A glycine stood out at this binding site, a residue with no side chain set in a loop among arginines and an aspartate. It belonged to the target, a bacterial DUF2188 domain-containing protein, against which a series of nanobody mutants was compared. All structures and effects on binding were computed with a model, and none was measured.

Target sequence: MSKQGQHVVPSERGWSVRKAGSSRASSNHATQQEAIAAATTLARNQRTELYIHGRDGRIRERNSYGNDPHPPKG

Starting nanobody: QLQLVESGGGLVQAGGSMRLSCAASGSSDDDSMGWHRQAPGKQRELVAAIFFDAPNYDDSVKGRFTISRDNTKNTVYLQMNSLKVEDTAVYYCARTVHTGDADYVYWGQGTQVTVSS

Here is the predicted structure of the unmutated complex.
């Protein structure tokens, strides 16, 4: 697993939220918006990255909630 | 250096089955692999992808195709059942690598799947 954090990925019946390294989804949702909302809460609480994937496997959006001592140094 | 080694493909009668394989070399850390296809006169389109262990499918193949992954071999498979003439296409394995600010998509050479009536 090359990217740590929370991932919003498409699934057979909608969208799932998965933590990097986990073999099971943390939650399943009918819509991407619902999955993003759930994953955002987790990423904020865990102070980690959120990655939102397209159906083609590419990451379409990346949001950082990490505890970086120099987050947006700018 | 990342390389994708595809196997499978060929001629099959409608209603038949075929299994494609794609082994990745070089890096074992990639999270996303899948299959795309390009039919004559059409753009290359996603067929199936697997993120971690979560598969997703184009509606045209759902229920007939199954994507699976063997992480110990860094290999992805596409089991194609109940094949139709419209499934005829060049099938490409794809691996999406996420580094820094960019995604890189690595493609296999493609393998022809021809479904005859």
């Amino acid at each position: 697993m090359s990217k740590q954090g929370q991932h919003v990925v498409p699934s057979e019946r909608g969208w799932s939220v998965r933590k990097a390294g986990s073999s099971r989804a943390s939650s399943n949702h009918a819509t991407q918006q619902e999955a993003i909302a759930a994953a955002t809460t987790l990423a904020r609480n865990q102070r980690t990255e959120l990655y939102i994937h397209g159906r083609d496997g590419r990451i379409r959006e990346r949001n950082s909630y990490g505890n970086d001592p120099h987050p947006p140094k700018g | 250096q990342l390389q994708l080694v595809e196997s499978g493909g060929g001629l099959v009668q409608a209603g038949g089955s075929m299994r494609l394989s794609c082994a990745a070399s070089g890096s074992s850390d990639d999270d996303s692999m899948g299959w795309h296809r390009q039919a004559p006169g059409k753009q290359r389109e996603l067929v199936a992808a697997i993120f971690f262990d979560a598969p997703n499918y184009d509606d045209s193949v759902k229920g007939r195709f199954t994507i699976s992954r063997d992480n110990t071999k860094n290999t992805v498979y596409l089991q194609m059942n109940s094949l139709k003439v419209e499934d005829t296409a060049v099938y490409y394995c794809a691996r999406t690598v996420h580094t820094g600010d960019a995604d890189y998509v690595y493609w296999g050479q493609g393998t022809q799947v021809t479904v005859s009536s």

Residues are numbered sequentially along each chain, not by an antibody scheme. Each mutant was made from, and compared with, the parent sequence, meaning the best design up to that point.

## Mutant 1: T96->I

The CDR3 mutation T96->I was predicted to boost binding. The starting nanobody could not be placed reliably on the target, whereas in the mutant I96 lay against target G57 and R58. Isoleucine keeps threonine's branched shape but is larger and nonpolar, which probably suited the exposed backbone of the glycine and the hydrocarbon stem of the arginine. This mutant became the parent sequence.

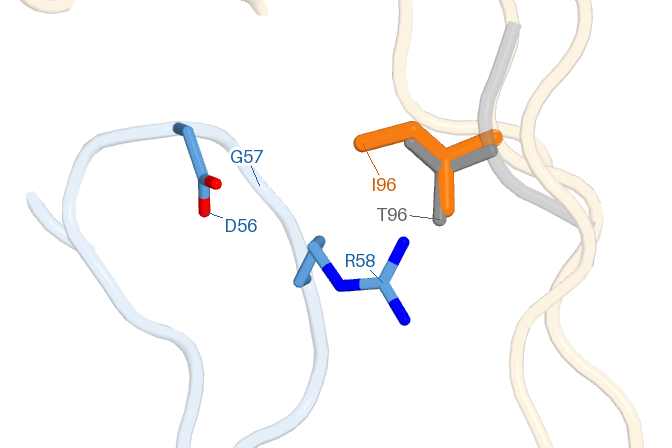
T96->I beside target D56, G57 and R58, with the old side chain in gray, the new one in orange and target residues in blue. Each close-up shows one of several predicted models, with close polar atoms joined by dashes; a bond that most other predictions lack is treated as absent in the text.

## Mutant 2: H98->R

Predicted binding was greatly diminished by H98->R, also in CDR3. The histidine had rested against target H53 and I59, with a hydrogen bond from its backbone to target S2, but the mutant had no dependable binding mode. A long, positive side chain may have been a poor match for a site already rich in arginine. H98 was retained.

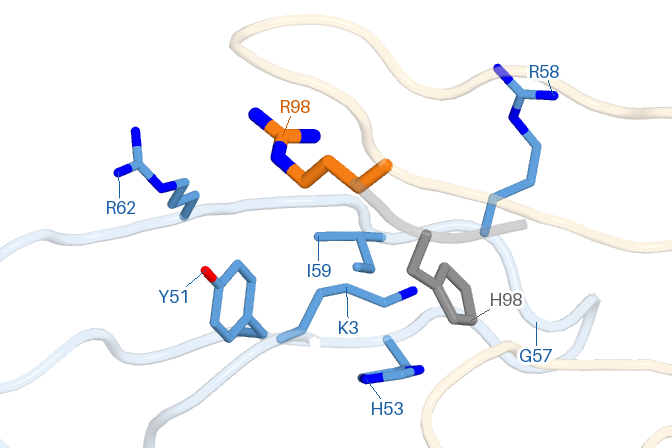
H98->R with target K3, Y51, H53, I59 and R62 among the surrounding residues.

## Mutant 3: F51->Q + D103->Y

Together, F51->Q + D103->Y were predicted to diminish binding sharply, and neither was kept. In CDR2, F51 had covered target H7, V9 and H53. In CDR3, D103 had formed a salt bridge with target R62, while touching target I59 and hydrogen-bonding to its backbone. With both side chains replaced, the complex became uncertain, and this mutant alone could not apportion the loss.

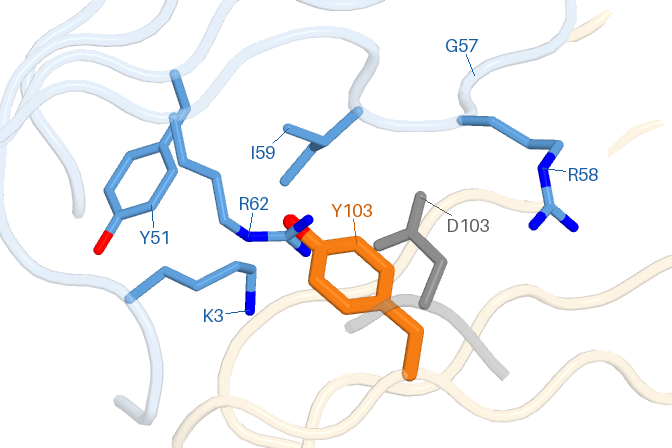
D103->Y laid onto the parent sequence's pose, near target G57, R58, I59 and R62.

## Mutant 4: D103->W

The single mutation D103->W strongly diminished predicted binding. No reliable pose remained, so only the old contacts offered an explanation. Tryptophan is bulky and uncharged, and presumably could not stand in for a small carboxylate paired with target R62 and the backbone of target I59. The parent sequence was unchanged.

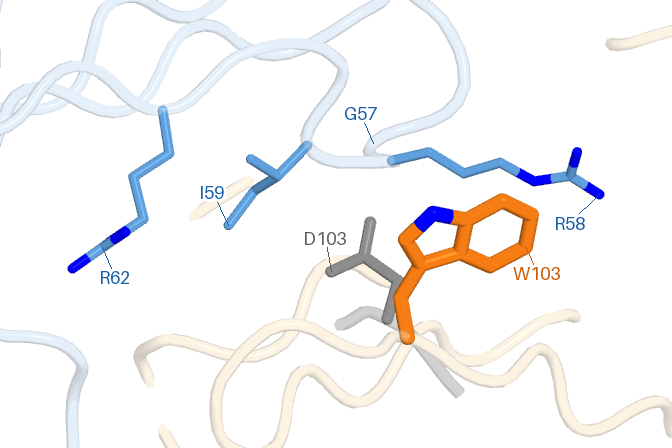
D103->W next to target G57, R58, I59 and R62.

## Mutant 5: F52->Y + N56->L

With F52->Y + N56->L in CDR2, binding was expected to diminish greatly, and the pair was set aside. F52 had only grazed target R18 and G21. N56 had been more engaged, lying against target P10 and S11 and hydrogen-bonding to the backbone of target R55. Leucine's side chain cannot make that bond, but with two mutations and no trustworthy structure, the cause remained open.

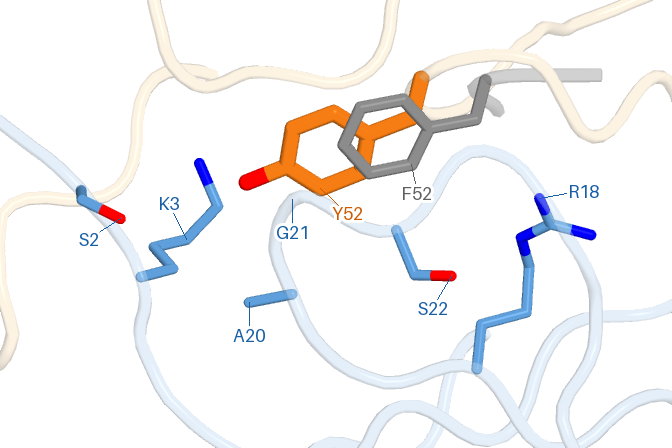
F52->Y shown with target R18, A20, G21 and S22.

## Mutant 6: F51->Y

F51->Y was predicted to boost binding by a large margin. The binder's phenylalanine had contacted target H7, V9 and H53, while the tyrosine contacted target V9, R18 and H53. Elsewhere, binder D30 gained a salt bridge with target K3. The added hydroxyl may have suited the polar edge of this patch, near the arginine, while the ring preserved the packing. The mutation joined T96->I in the parent sequence.

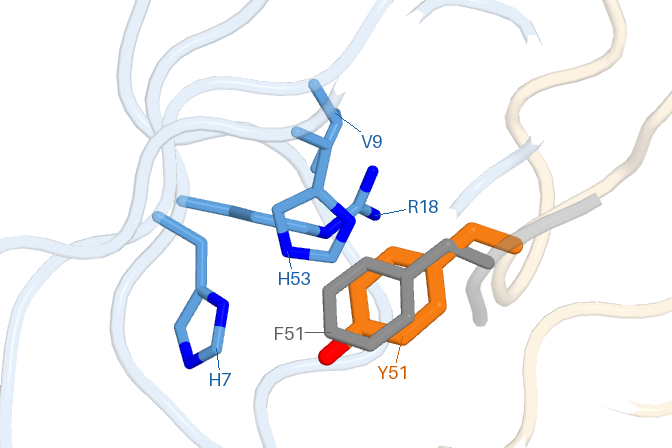
F51->Y among target H7, V9, R18 and H53.

## Mutant 7: S32->L

In CDR1, S32->L severely diminished computed binding and was dropped. The serine had sat directly against target G57, and with leucine the nanobody had no convincing placement. A glycine lets a partner approach very closely, so there was probably too little room opposite it for a larger side chain.

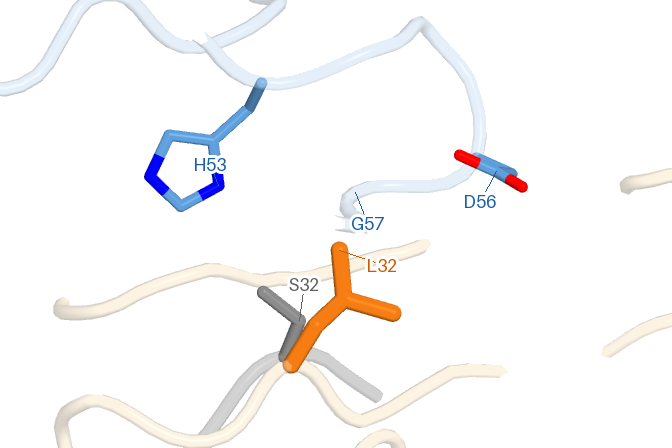
S32->L near target H53, D56 and G57.

## Mutant 8: H98->Y

Binding was predicted to diminish with H98->Y. In the parent sequence, H98 touched target I59 and hydrogen-bonded to the backbone of target G57, while its own backbone bonded to target K3. Tyrosine leaned on target K3, Y51 and I59 but made neither bond, and binder D103 switched its salt bridge from target R62 to R58. As with arginine, a longer side chain seemed to disturb an arrangement that suited the compact histidine, which stayed.

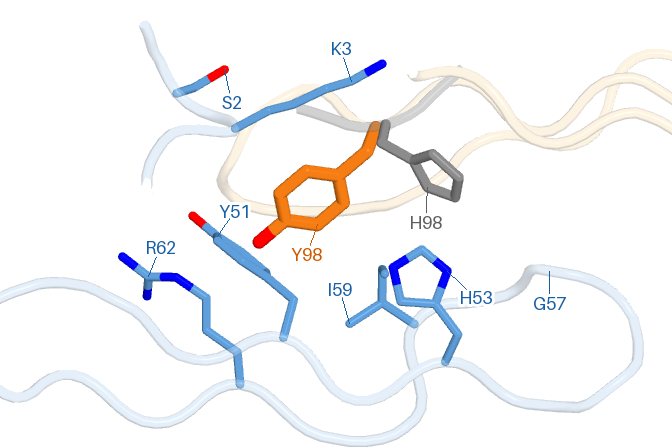
H98->Y with target K3, Y51, H53, G57, I59 and R62.

## Mutant 9: N56->Q

N56->Q was predicted to diminish binding greatly, so asparagine remained. N56 had fitted against target P10 and S11 while bonding to the backbone of target R55, but the mutant could not be positioned with confidence. Glutamine carries the same amide one carbon farther out, which suggested that reach mattered here as well as polarity.

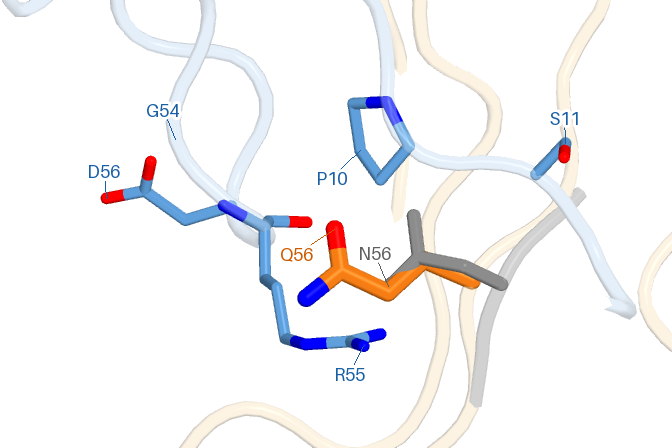
N56->Q laid onto the parent sequence's pose, with target P10, S11, G54, R55 and D56.

## Mutant 10: D103->M

Modelled binding was much diminished by D103->M. Methionine settled against target R58, giving up the aspartate's salt bridge to target R62 and its hydrogen bond to target I59. Binder I96 and H98 picked up contacts, but binder D30, G100 and V105 lost theirs with target K3, R62 and R58, respectively. The new contacts apparently could not make up for the missing charge pair, and the mutation was discarded.

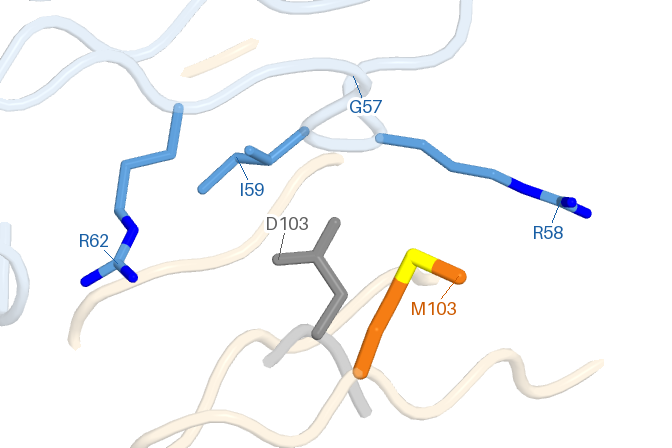
D103->M alongside target G57, R58, I59 and R62.

## Mutant 11: D103->Y

On its own, D103->Y was predicted to diminish binding steeply and was not adopted. Tyrosine lay against target R58 and hydrogen-bonded to it, but the aspartate's links to target I59 and R62 disappeared. Binder D30, G100 and V105 lost the same contacts as with methionine. Tryptophan, methionine and tyrosine had all fared poorly, pointing to a need for aspartate's charge, its small size or both.

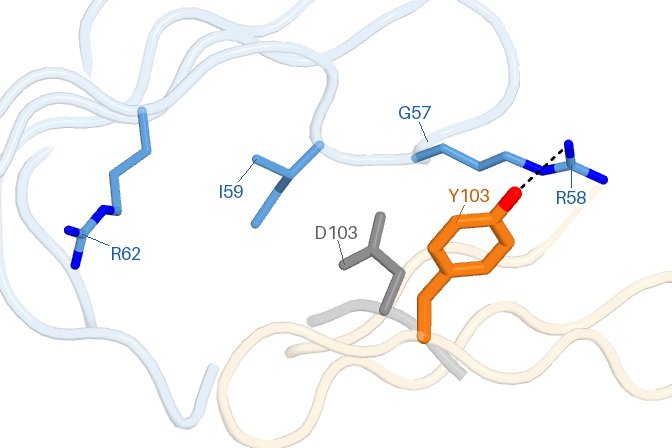
D103->Y facing target G57, R58, I59 and R62.

## Mutant 12: F52->Y + P55->A

The CDR2 pair F52->Y + P55->A boosted predicted binding. Where F52 had merely brushed target R18, G21 and S22, Y52 packed against them. A55 kept the proline's backbone-to-backbone hydrogen bond with target E12, while binder D30 lost its salt bridge to target K3.

The closer packing may have helped, as may the freer backbone of alanine, but neither mutation was tested alone. The result also hinted that N56->L had been the burden in mutant 5. Both mutations entered the parent sequence.

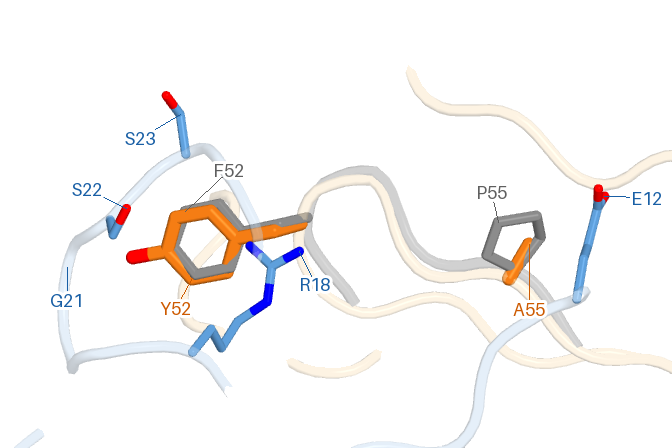
F52->Y + P55->A with target E12, R18, G21, S22 and S23.

## Mutant 13: D53->E

D53->E, in CDR2, left predicted binding about the same. Glutamate preserved the salt bridge with target R18 and added a hydrogen bond to the backbone of target A25. Either acid seemed able to serve the arginine, and the extra bond brought no evident benefit. The parent sequence kept D53.

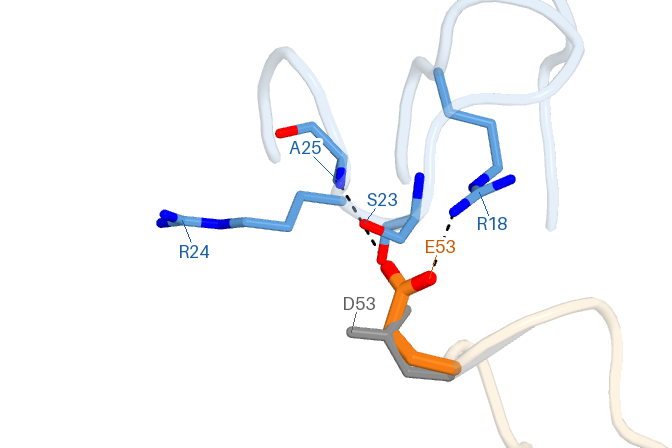
D53->E near target R18, S23, R24 and A25.

## Mutant 14: V105->L

Binding was expected to be essentially unchanged by V105->L in CDR3. Valine had touched target R58, whereas leucine made no consistent contact with the target. That contact therefore appeared to contribute little, and V105 stayed in place.

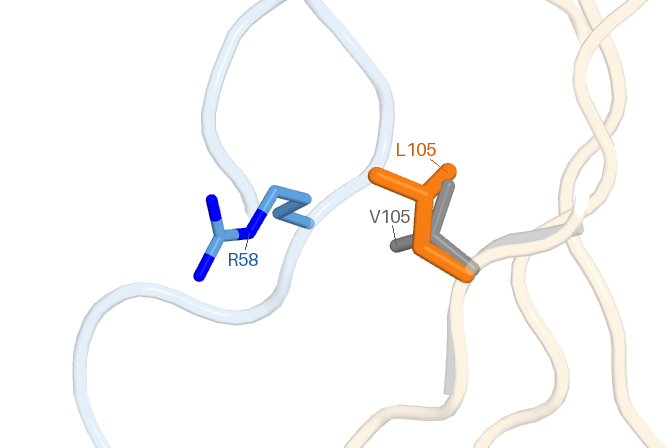
V105->L shown with target R58.

## Mutant 15: I96->W + T99->W

In combination, I96->W + T99->W were predicted to diminish binding heavily. W96 still met target G57 and R58, and it also touched target D56 and bonded to its backbone. W99, however, had no lasting contact, where the backbone of T99 had bonded to target R62. Binder H98, A102 and D103 lost links to target H53, R62 and I59, respectively, although contacts appeared at target S2 and K3. The bulky rings probably displaced CDR3, but their effects could not be separated. Neither was carried forward.

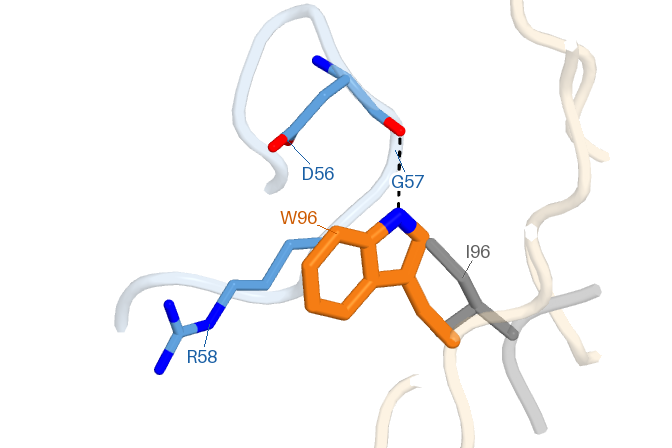
I96->W against target D56, G57 and R58.

## Mutant 16: I96->N

I96->N greatly diminished predicted binding, and isoleucine was kept. Asparagine remained against target G57 and R58 and added a hydrogen bond to the backbone of target D56. Yet binder T99 and G100 lost their backbone bonds to target R62, and binder H98 left target H53, as contacts again formed at target S2 and K3. Isoleucine's nonpolar shape may have held the rest of CDR3 in register, a role that a local hydrogen bond could not replace.

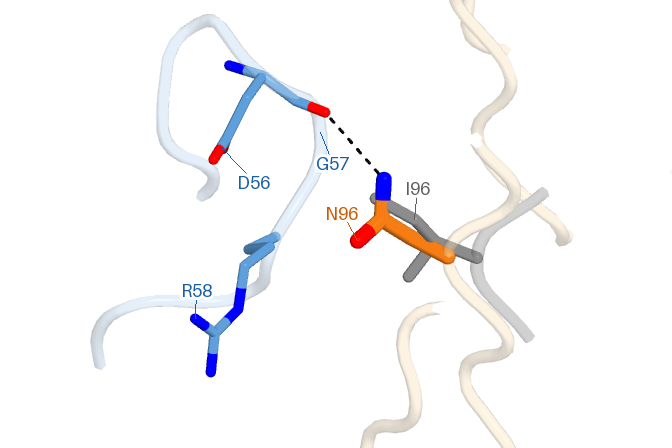
I96->N beside target D56, G57 and R58.

## The resulting design and its interface

The best design overall carried T96->I + F51->Y + F52->Y + P55->A. It had a confidently modelled interface and was predicted to bind far better than the starting nanobody.

Final sequence: QLQLVESGGGLVQAGGSMRLSCAASGSSDDDSMGWHRQAPGKQRELVAAIYYDAANYDDSVKGRFTISRDNTKNTVYLQMNSLKVEDTAVYYCARIVHTGDADYVYWGQGTQVTVSS

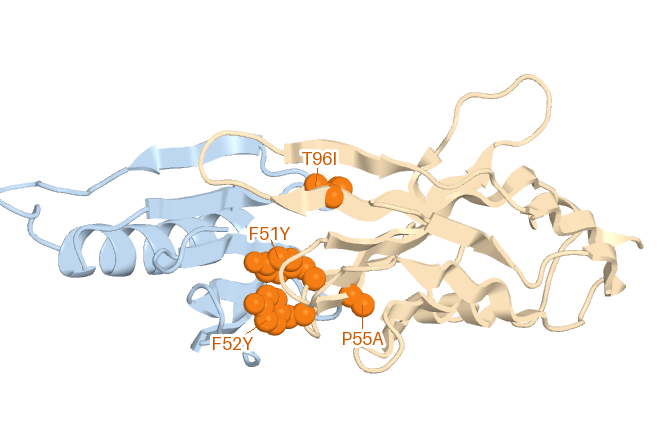
The whole final complex, with the target in pale blue, the binder in pale orange and side chains that differ from the start as orange spheres.

In CDR3, the predictions favored a branched, nonpolar I96 against target G57 and R58, a compact H98 against target H53 and I59, and an acidic D103 paired with target R62. The backbones of binder T99, G100 and A102 also held that arginine, so the shape of the loop appeared to matter along with its side chains.

In CDR2, they favored binder Y51 over target H7, V9, R18 and H53, and binder Y52 by target R18, G21 and S22, the latter tyrosine supported only in combination with A55. Either acid served at binder position 53, while position 56 preferred the short amide of asparagine for bonding to target R55. In CDR1, the small S32 suited the close approach to target G57.

The predictions argued against bulk at binder position 32, longer side chains at 56 and 98, polar ones at 96, and large uncharged ones at 103. New contacts were no guarantee of better predicted binding, and the mutants that gained them while loosening their hold on target R62 all ranked below their parent sequence.